Client: The target is a PPM-type phosphatase domain-containing protein from Streptomycetaceae.

Target sequence: MGIDLQLHDSRPHWPSRRSTRRPTLVRESHKHGEALAQLIAKLPSNTSGKLWMVDPYNDTVFNEQEAEAALREIPDLLDRCTDDSQAEAVRDLTAFLEDCATTPGSYLVFVGD

Starting minibinder: MMSEEERLVEEVIRLMEAGEADPLDIMFARADVYRAIRSPELKRRLDEASGEYRRSLAARRAA

This is the structural model for those sequences.
Amino acid sequence: MGIDLQLHDSRPHWPSRRSTRRPTLVRESHKHGEALAQLIAKLPSNTSGKLWMVDPYNDTVFNEQEAEAALREIPDLLDRCTDDSQAEAVRDLTAFLEDCATTPGSYLVFVGD
Amino acid sequence: MMSEEERLVEEVIRLMEAGEADPLDIMFARADVYRAIRSPELKRRLDEASGEYRRSLAARRAA
Repeated sequence: MGIDLQLHDSRPHWPSRRSTRRPTLVRESHKHGEALAQLIAKLPSNTSGKLWMVDPYNDTVFNEQEAEAALREIPDLLDRCTDDSQAEAVRDLTAFLEDCATTPGSYLVFVGD
Repeated sequence: MMSEEERLVEEVIRLMEAGEADPLDIMFARADVYRAIRSPELKRRLDEASGEYRRSLAARRAA
């Protein structure tokens, strides 16, 4: 149970609905999903940031602007870590946020359960 | 006459409120609209609706 990360380099094609695969997926991470979910679930629901909006039980999508905003929240998220597993999850998230933030038109998908 | 930004925001909010479309498709649409709008008020409106949508999904799961 957790949050997996997926980086997409463009939006999947929408206008014609078929059960086609999304050819846009560039990278994904399944390694830290439980630790990331633990941290996200504890975030206050009324913060002014972006990471509180991630739903551990559904999919959440950030564009590159939102990823850049979320990078500013990383120091606080690191301060909330209680063990090395959570810190590793935050570093993994940071790499995905950086990739998304520097790639116009990209998306970071938080895949919940 | 509604501006294009307002139309985009209202369309995605309508999809969230209807709750029939795949949540992932809604979240991609939300991200695209958020990227396209410049109005701080429309951004706030979209964030509020997204939070309500997220809570509605969580409520269905808890029930």

Consultant: The structures and binding effects are all predictions, not measurements, and may be mistaken.

Client: How does the binder fare with p.Ala29Ser, p.Ala31Leu, p.Leu57Arg and p.Arg61Lys?

Consultant: It ranks far worse than the start, with no reliable placement. In binder helix 2, Ala31 originally nestles against target Tyr107, so leucine may be too bulky, though any of the changes could contribute.

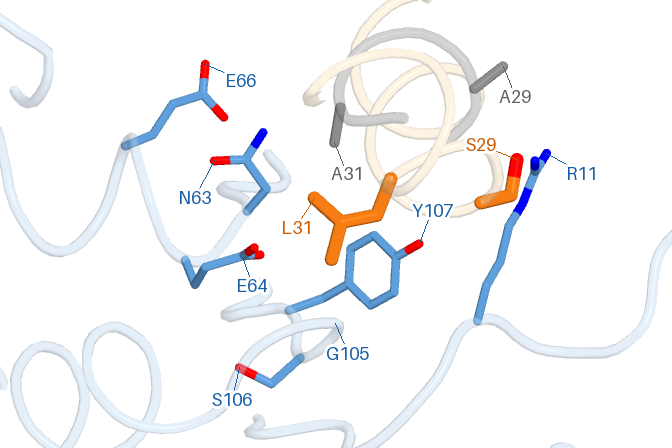
Binder p.Ala31Leu and p.Ala29Ser are overlaid on the earlier pose near target Arg11, Asn63 and Tyr107, with old side chains gray, new ones orange and target residues blue. These views use one predicted model apiece and draw its polar contacts as dashes; a bond that most other predictions lack is treated as absent in the text.

Client: What about p.Leu24Thr with p.Asp25Pro?

Consultant: This variant ranks far better and becomes the current lead. In helix 2, Thr24 keeps leucine's contact with target Asp59, adds a hydrogen bond to it and reaches target Trp14. Position 25 goes from grazing target Arg11 to grazing Trp14. A hydroxyl suits a neighboring carboxylate, and proline may steady the helix's beginning, but their effects cannot be separated.

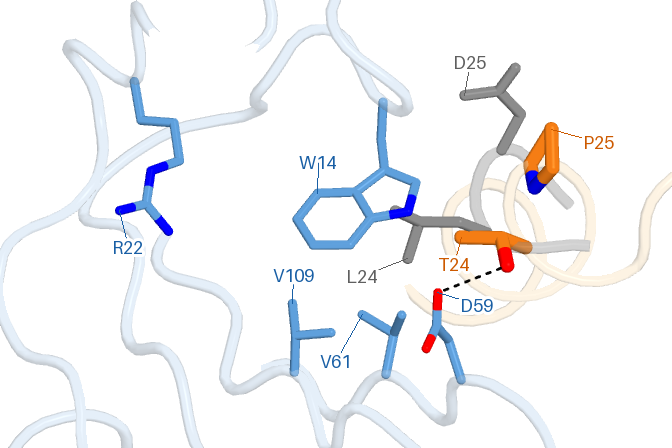
Binder p.Leu24Thr and p.Asp25Pro appear with target Trp14 and Asp59.

Client: And p.Arg35Thr with p.Arg54Tyr?

Consultant: That pair ranks far worse. In helix 2, Thr35 loses arginine's salt bridge to target Glu64 and hydrogen bonds to Ser106 and Tyr107. In helix 3, Tyr54 bonds to the target backbone at Val61 instead of Met53 and Val54. Either rearrangement could be costly.

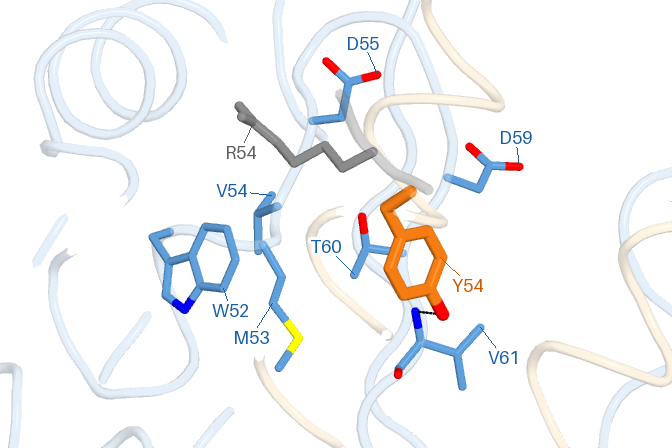
Binder p.Arg54Tyr is shown with target Met53, Val54 and Val61.

Client: What does p.Phe28Gln do alone?

Consultant: It ranks far worse, leaving no dependable pose. The binder's Phe28, in helix 2, lies among target Arg11, Pro12, Trp14, Val61, Tyr107 and Val109. A polar amide probably cannot replace a ring in that largely hydrophobic patch.

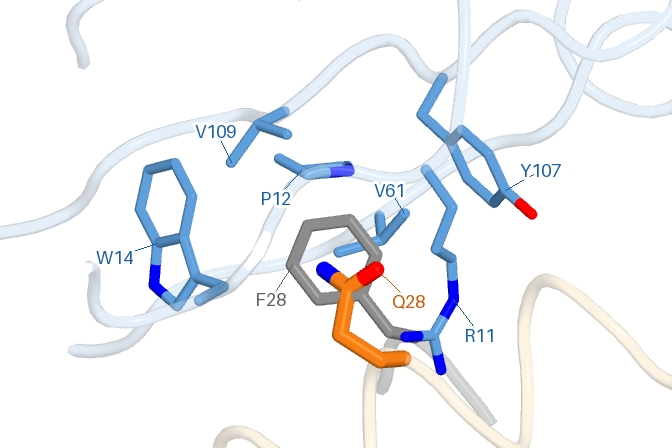
Binder p.Phe28Gln is overlaid on the earlier pose among target Trp14, Val61 and Tyr107.

Client: How about p.Lys43Glu and p.Arg61Met?

Consultant: The variant ranks about the same, so the current lead stays. In helix 3, Glu43 drops lysine's hydrogen bond to target Gln65, while Met61 stays against target Tyr57 but loses a salt bridge to Asp55. Those links seem dispensable, or offset by new contacts elsewhere.

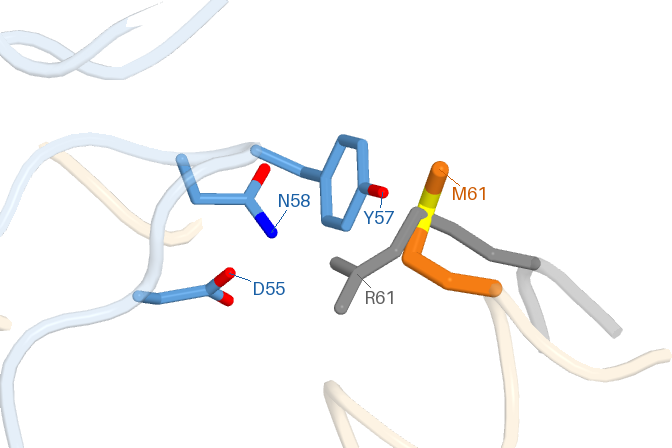
Binder p.Arg61Met appears beside target Asp55 and Tyr57.

Client: What happens with p.Tyr34Trp?

Consultant: It ranks better and is carried forward. In helix 2, tyrosine hydrogen-bonds to target Lys50 and touches Glu66; tryptophan gives up Lys50 and rests against target Gln65 and Glu66. Its broader ring may cover this helical surface well enough to outweigh the lost bond.

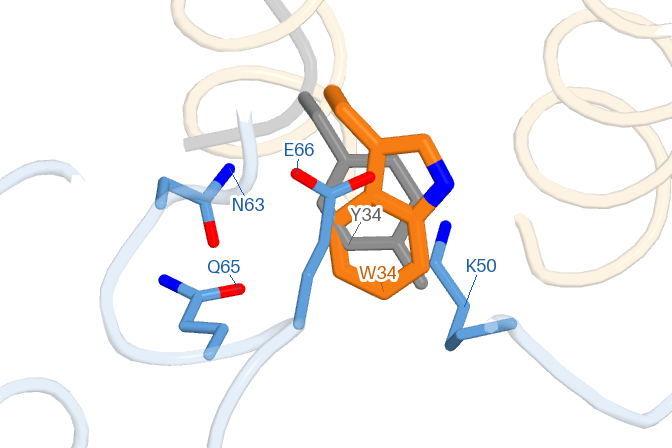
Binder p.Tyr34Trp is drawn with target Lys50, Gln65 and Glu66.

Client: And p.Phe28Tyr, p.Ala29Glu, p.Ala31Asn and p.Arg61Ser?

Consultant: Together they rank far worse, and the binder's placement becomes uncertain. In the current lead, Phe28 and Ala31 both meet target Val61 and Tyr107. Larger, more polar replacements may fit poorly there, although neither is isolated.

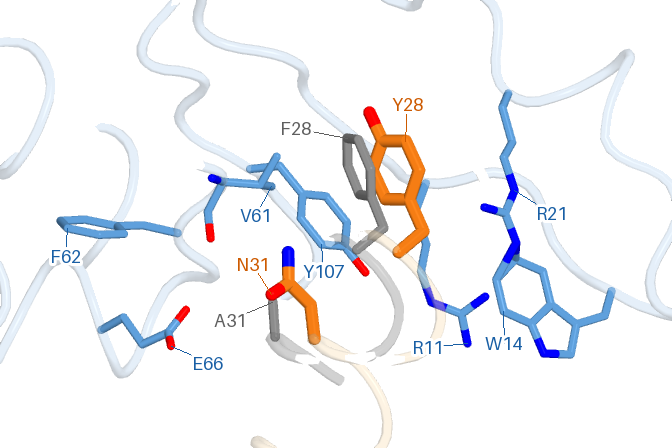
Binder p.Phe28Tyr and p.Ala31Asn appear with target Trp14, Val61 and Tyr107.

Client: What of p.Gly51Leu with p.Arg55Glu?

Consultant: This ranks roughly level and is not kept. In helix 3, Gly51 only brushes target Trp52, whereas leucine lies against Trp52 and Met53. Binder position 55 makes no lasting contact either way. The added contact brings no evident gain in this pairing.

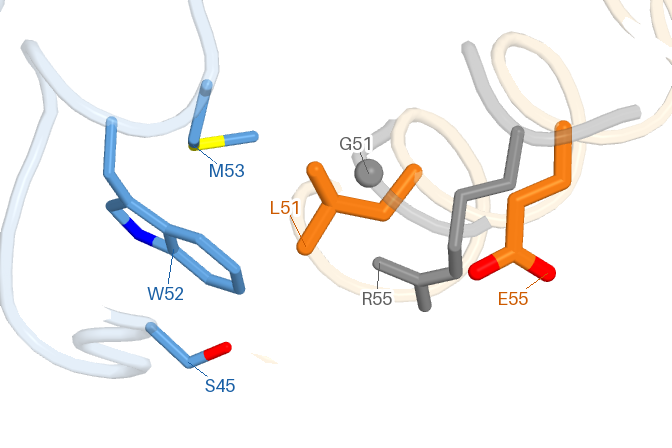
Binder p.Gly51Leu and p.Arg55Glu are shown with target Trp52 and Met53.

Client: How do p.Glu48Tyr and p.Leu57Arg compare?

Consultant: They rank far worse. In helix 3, Tyr48 makes fuller contact with target Thr47, but Arg57 only skims target Asn58, where leucine sits snugly. Binder Arg35 also loses its bond to the target's Ser106 backbone. These losses may matter, but don't clearly explain so large a drop.

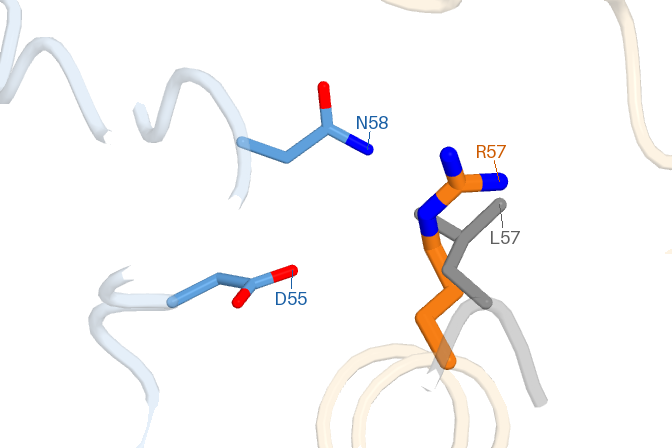
Binder p.Leu57Arg appears near target Asp55 and Asn58.

Client: What about p.Ala21Glu, p.Ile26Val, p.Gly51Leu and p.Arg61Ala?

Consultant: This variant ranks better, and all four changes enter the current lead. Binder Leu51 again meets target Trp52 and Met53, while Ala61 lets go of target Tyr57. Binder positions 21, in a loop, and 26, in helix 2, have no persistent target contact before or after. Since leucine brings no gain in its earlier pairing, the contacts leave the cause unsettled.

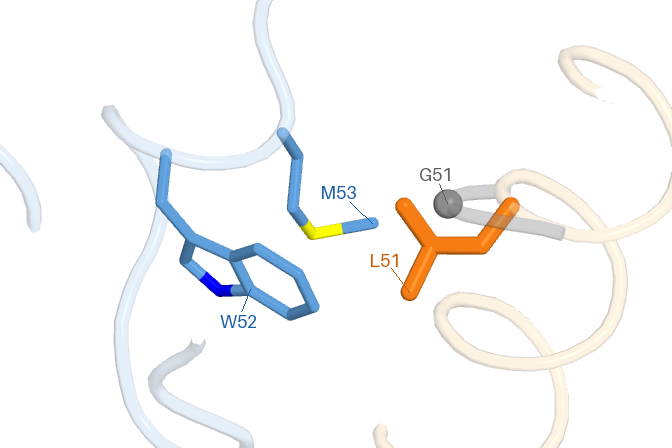
Binder p.Gly51Leu is drawn beside target Trp52 and Met53.

Client: And p.Thr24Asn, p.Ala29Trp, p.Ala31Phe and p.Asp47His?

Consultant: That combination ranks far worse, without a trustworthy pose. Binder Phe31 may crowd target Val61 and Tyr107, where alanine fits. The changes also put at risk Thr24's hydrogen bond to target Asp59 and the salt bridge from Asp47, in helix 3, to target Lys50.

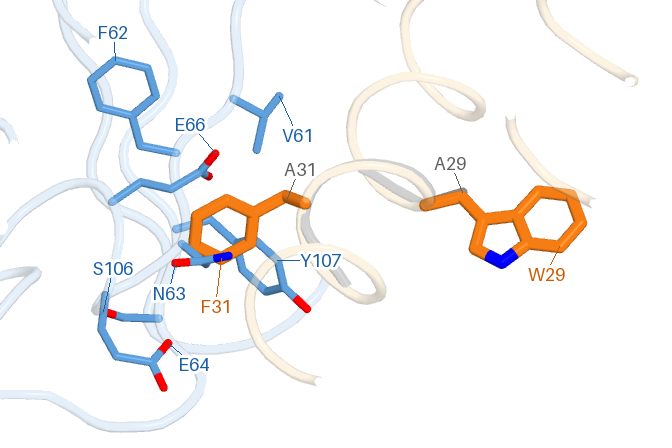
Binder p.Ala31Phe and p.Ala29Trp are overlaid on the earlier pose near target Val61, Asn63 and Tyr107.

Client: What does p.Leu51Asp do?

Consultant: Aspartate ranks far worse. It retains leucine's contact with target Trp52 but loses Met53. Because glycine is tolerated here, the likely problem is a charge beside hydrophobic side chains, more than the missing contact.

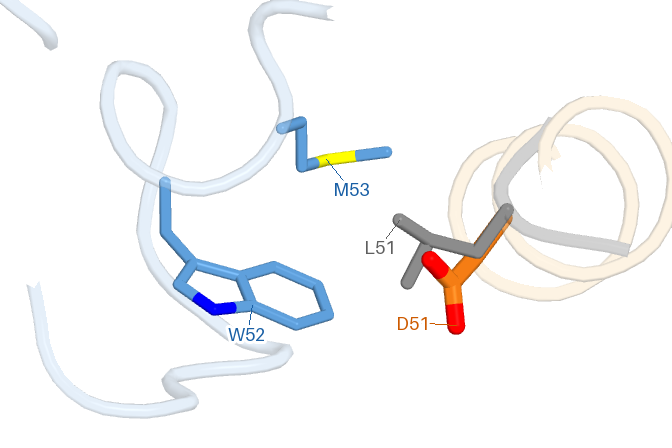
Binder p.Leu51Asp appears with target Trp52 and Met53.

Client: And p.Arg54Lys?

Consultant: It ranks far worse. Lysine keeps the salt bridge to target Asp55 and the bond to Met53's backbone, but trades the target's Val54 backbone for Thr60. Binder Leu57 also leaves target Asn58. Charge alone seems insufficient; arginine's branched tip probably spans neighboring backbone groups more effectively.

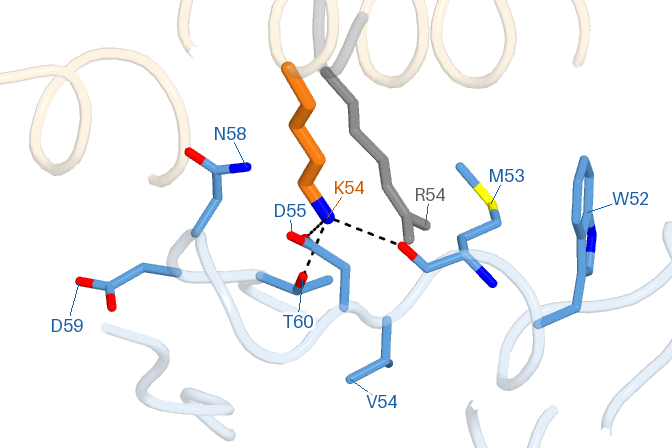
Binder p.Arg54Lys is shown with target Met53, Val54, Asp55 and Thr60.

Client: How about p.Phe28Tyr, p.Ala29Ile, p.Leu51Phe and p.Arg54Pro?

Consultant: The variant ranks far worse, and its pose shifts. Binder Tyr28 loses target Arg11 and Val109, while binder positions 29 and 51 keep similar contacts. Pro54 touches target Asn58 but lacks arginine's hydrogen bonds and salt bridge, and may distort helix 3. The blame could be shared.

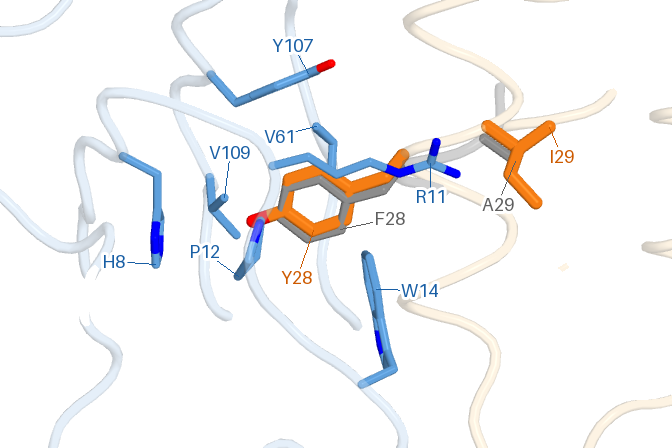
Binder p.Phe28Tyr and p.Ala29Ile appear with target Arg11, Trp14, Tyr107 and Val109.

Client: What happens with p.Asp32Ser?

Consultant: Serine ranks far worse and yields no convincing complex. In helix 2, Asp32 forms a salt bridge with target Arg11 and a hydrogen bond with Tyr107. A shorter, neutral side chain presumably cannot serve both partners.

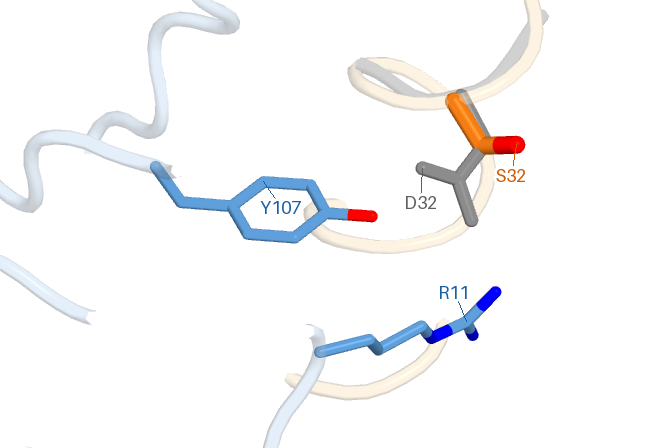
Binder p.Asp32Ser is overlaid on the earlier pose beside target Arg11 and Tyr107.

Client: And p.Thr24Lys, p.Ala29Glu, p.Arg30Gln and p.Asp47Ile?

Consultant: These rank far worse, with the pose unresolved. In the current lead, Arg30 in helix 2 pairs with target Glu66, and Asp47 with target Lys50. Neutral replacements cannot form those salt bridges, which may contribute, as may losing binder Thr24's hydroxyl.

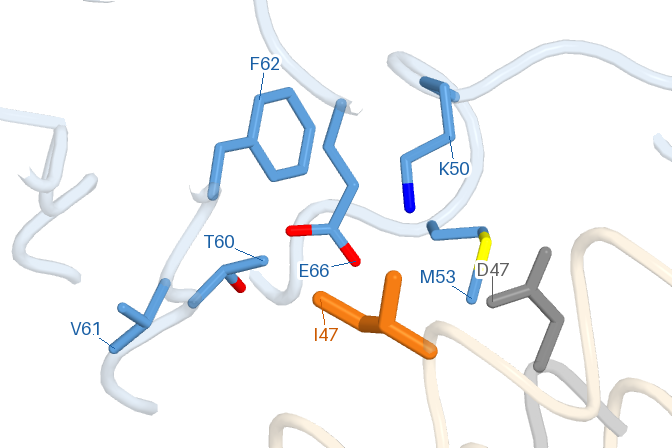
Binder p.Asp47Ile is drawn with target Lys50, Met53 and Glu66.

Client: What about p.Met27Trp, p.Arg35His, p.Asp47Val and p.Leu51Trp?

Consultant: This set ranks far worse and cannot be placed reliably. Histidine probably lacks binder Arg35's reach toward target Glu64 and Ser106, and valine cannot pair with target Lys50. The tryptophans might also crowd target Val61 and Trp52, which binder Met27 and Leu51 respectively touch. No single cause is isolated.

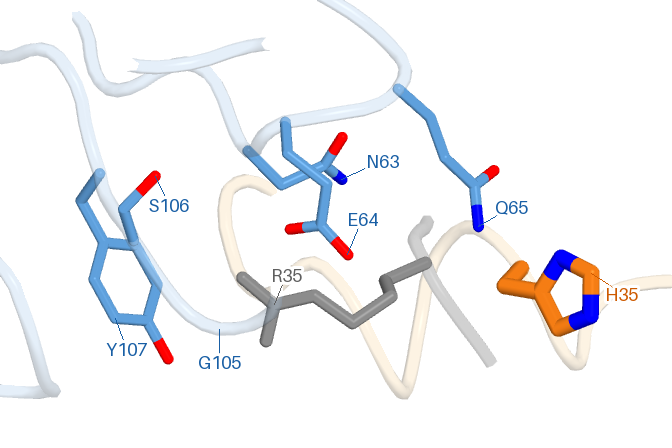
Binder p.Arg35His is overlaid on the earlier pose near target Glu64, Ser106 and Tyr107.

Client: Which design is best overall?

Consultant: The one carrying p.Ala21Glu, p.Leu24Thr, p.Asp25Pro, p.Ile26Val, p.Tyr34Trp, p.Gly51Leu and p.Arg61Ala. It ranks far better than the start, with a confidently predicted interface.

Its sequence: MMSEEERLVEEVIRLMEAGEEDPTPVMFARADVWRAIRSPELKRRLDEASLEYRRSLAARAAA

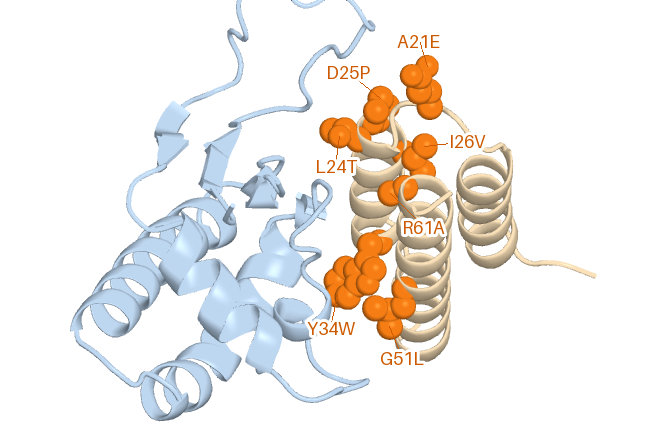
The whole final complex shows the target in pale blue and the binder in pale orange, with side chains that differ from the start as orange spheres.

Client: So what does this target want from a binder?

Consultant: In binder helix 2, the predictions favor a hydrophobic ring, Phe28, in the patch around target Val61 and Tyr107, and an acid, Asp32, linking target Arg11 and Tyr107. They also favor the broad Trp34 against target Glu66, and the Thr24 and Pro25 pair near target Asp59 and Trp14. In helix 3, they favor Arg54 along the target backbone at Met53 and Val54, and an uncharged residue such as Leu51 beside target Trp52.

Keeping the binder's Ala31 small, Leu57 nonpolar, and Arg30, Arg35 and Asp47 charged also looks preferable, though that evidence comes only from combined changes. Its Arg61 appears expendable. The clearest predicted liabilities in the binder are a polar amide at 28, losing the acid at 32, adding an acid at 51, and treating lysine as a substitute for arginine at 54.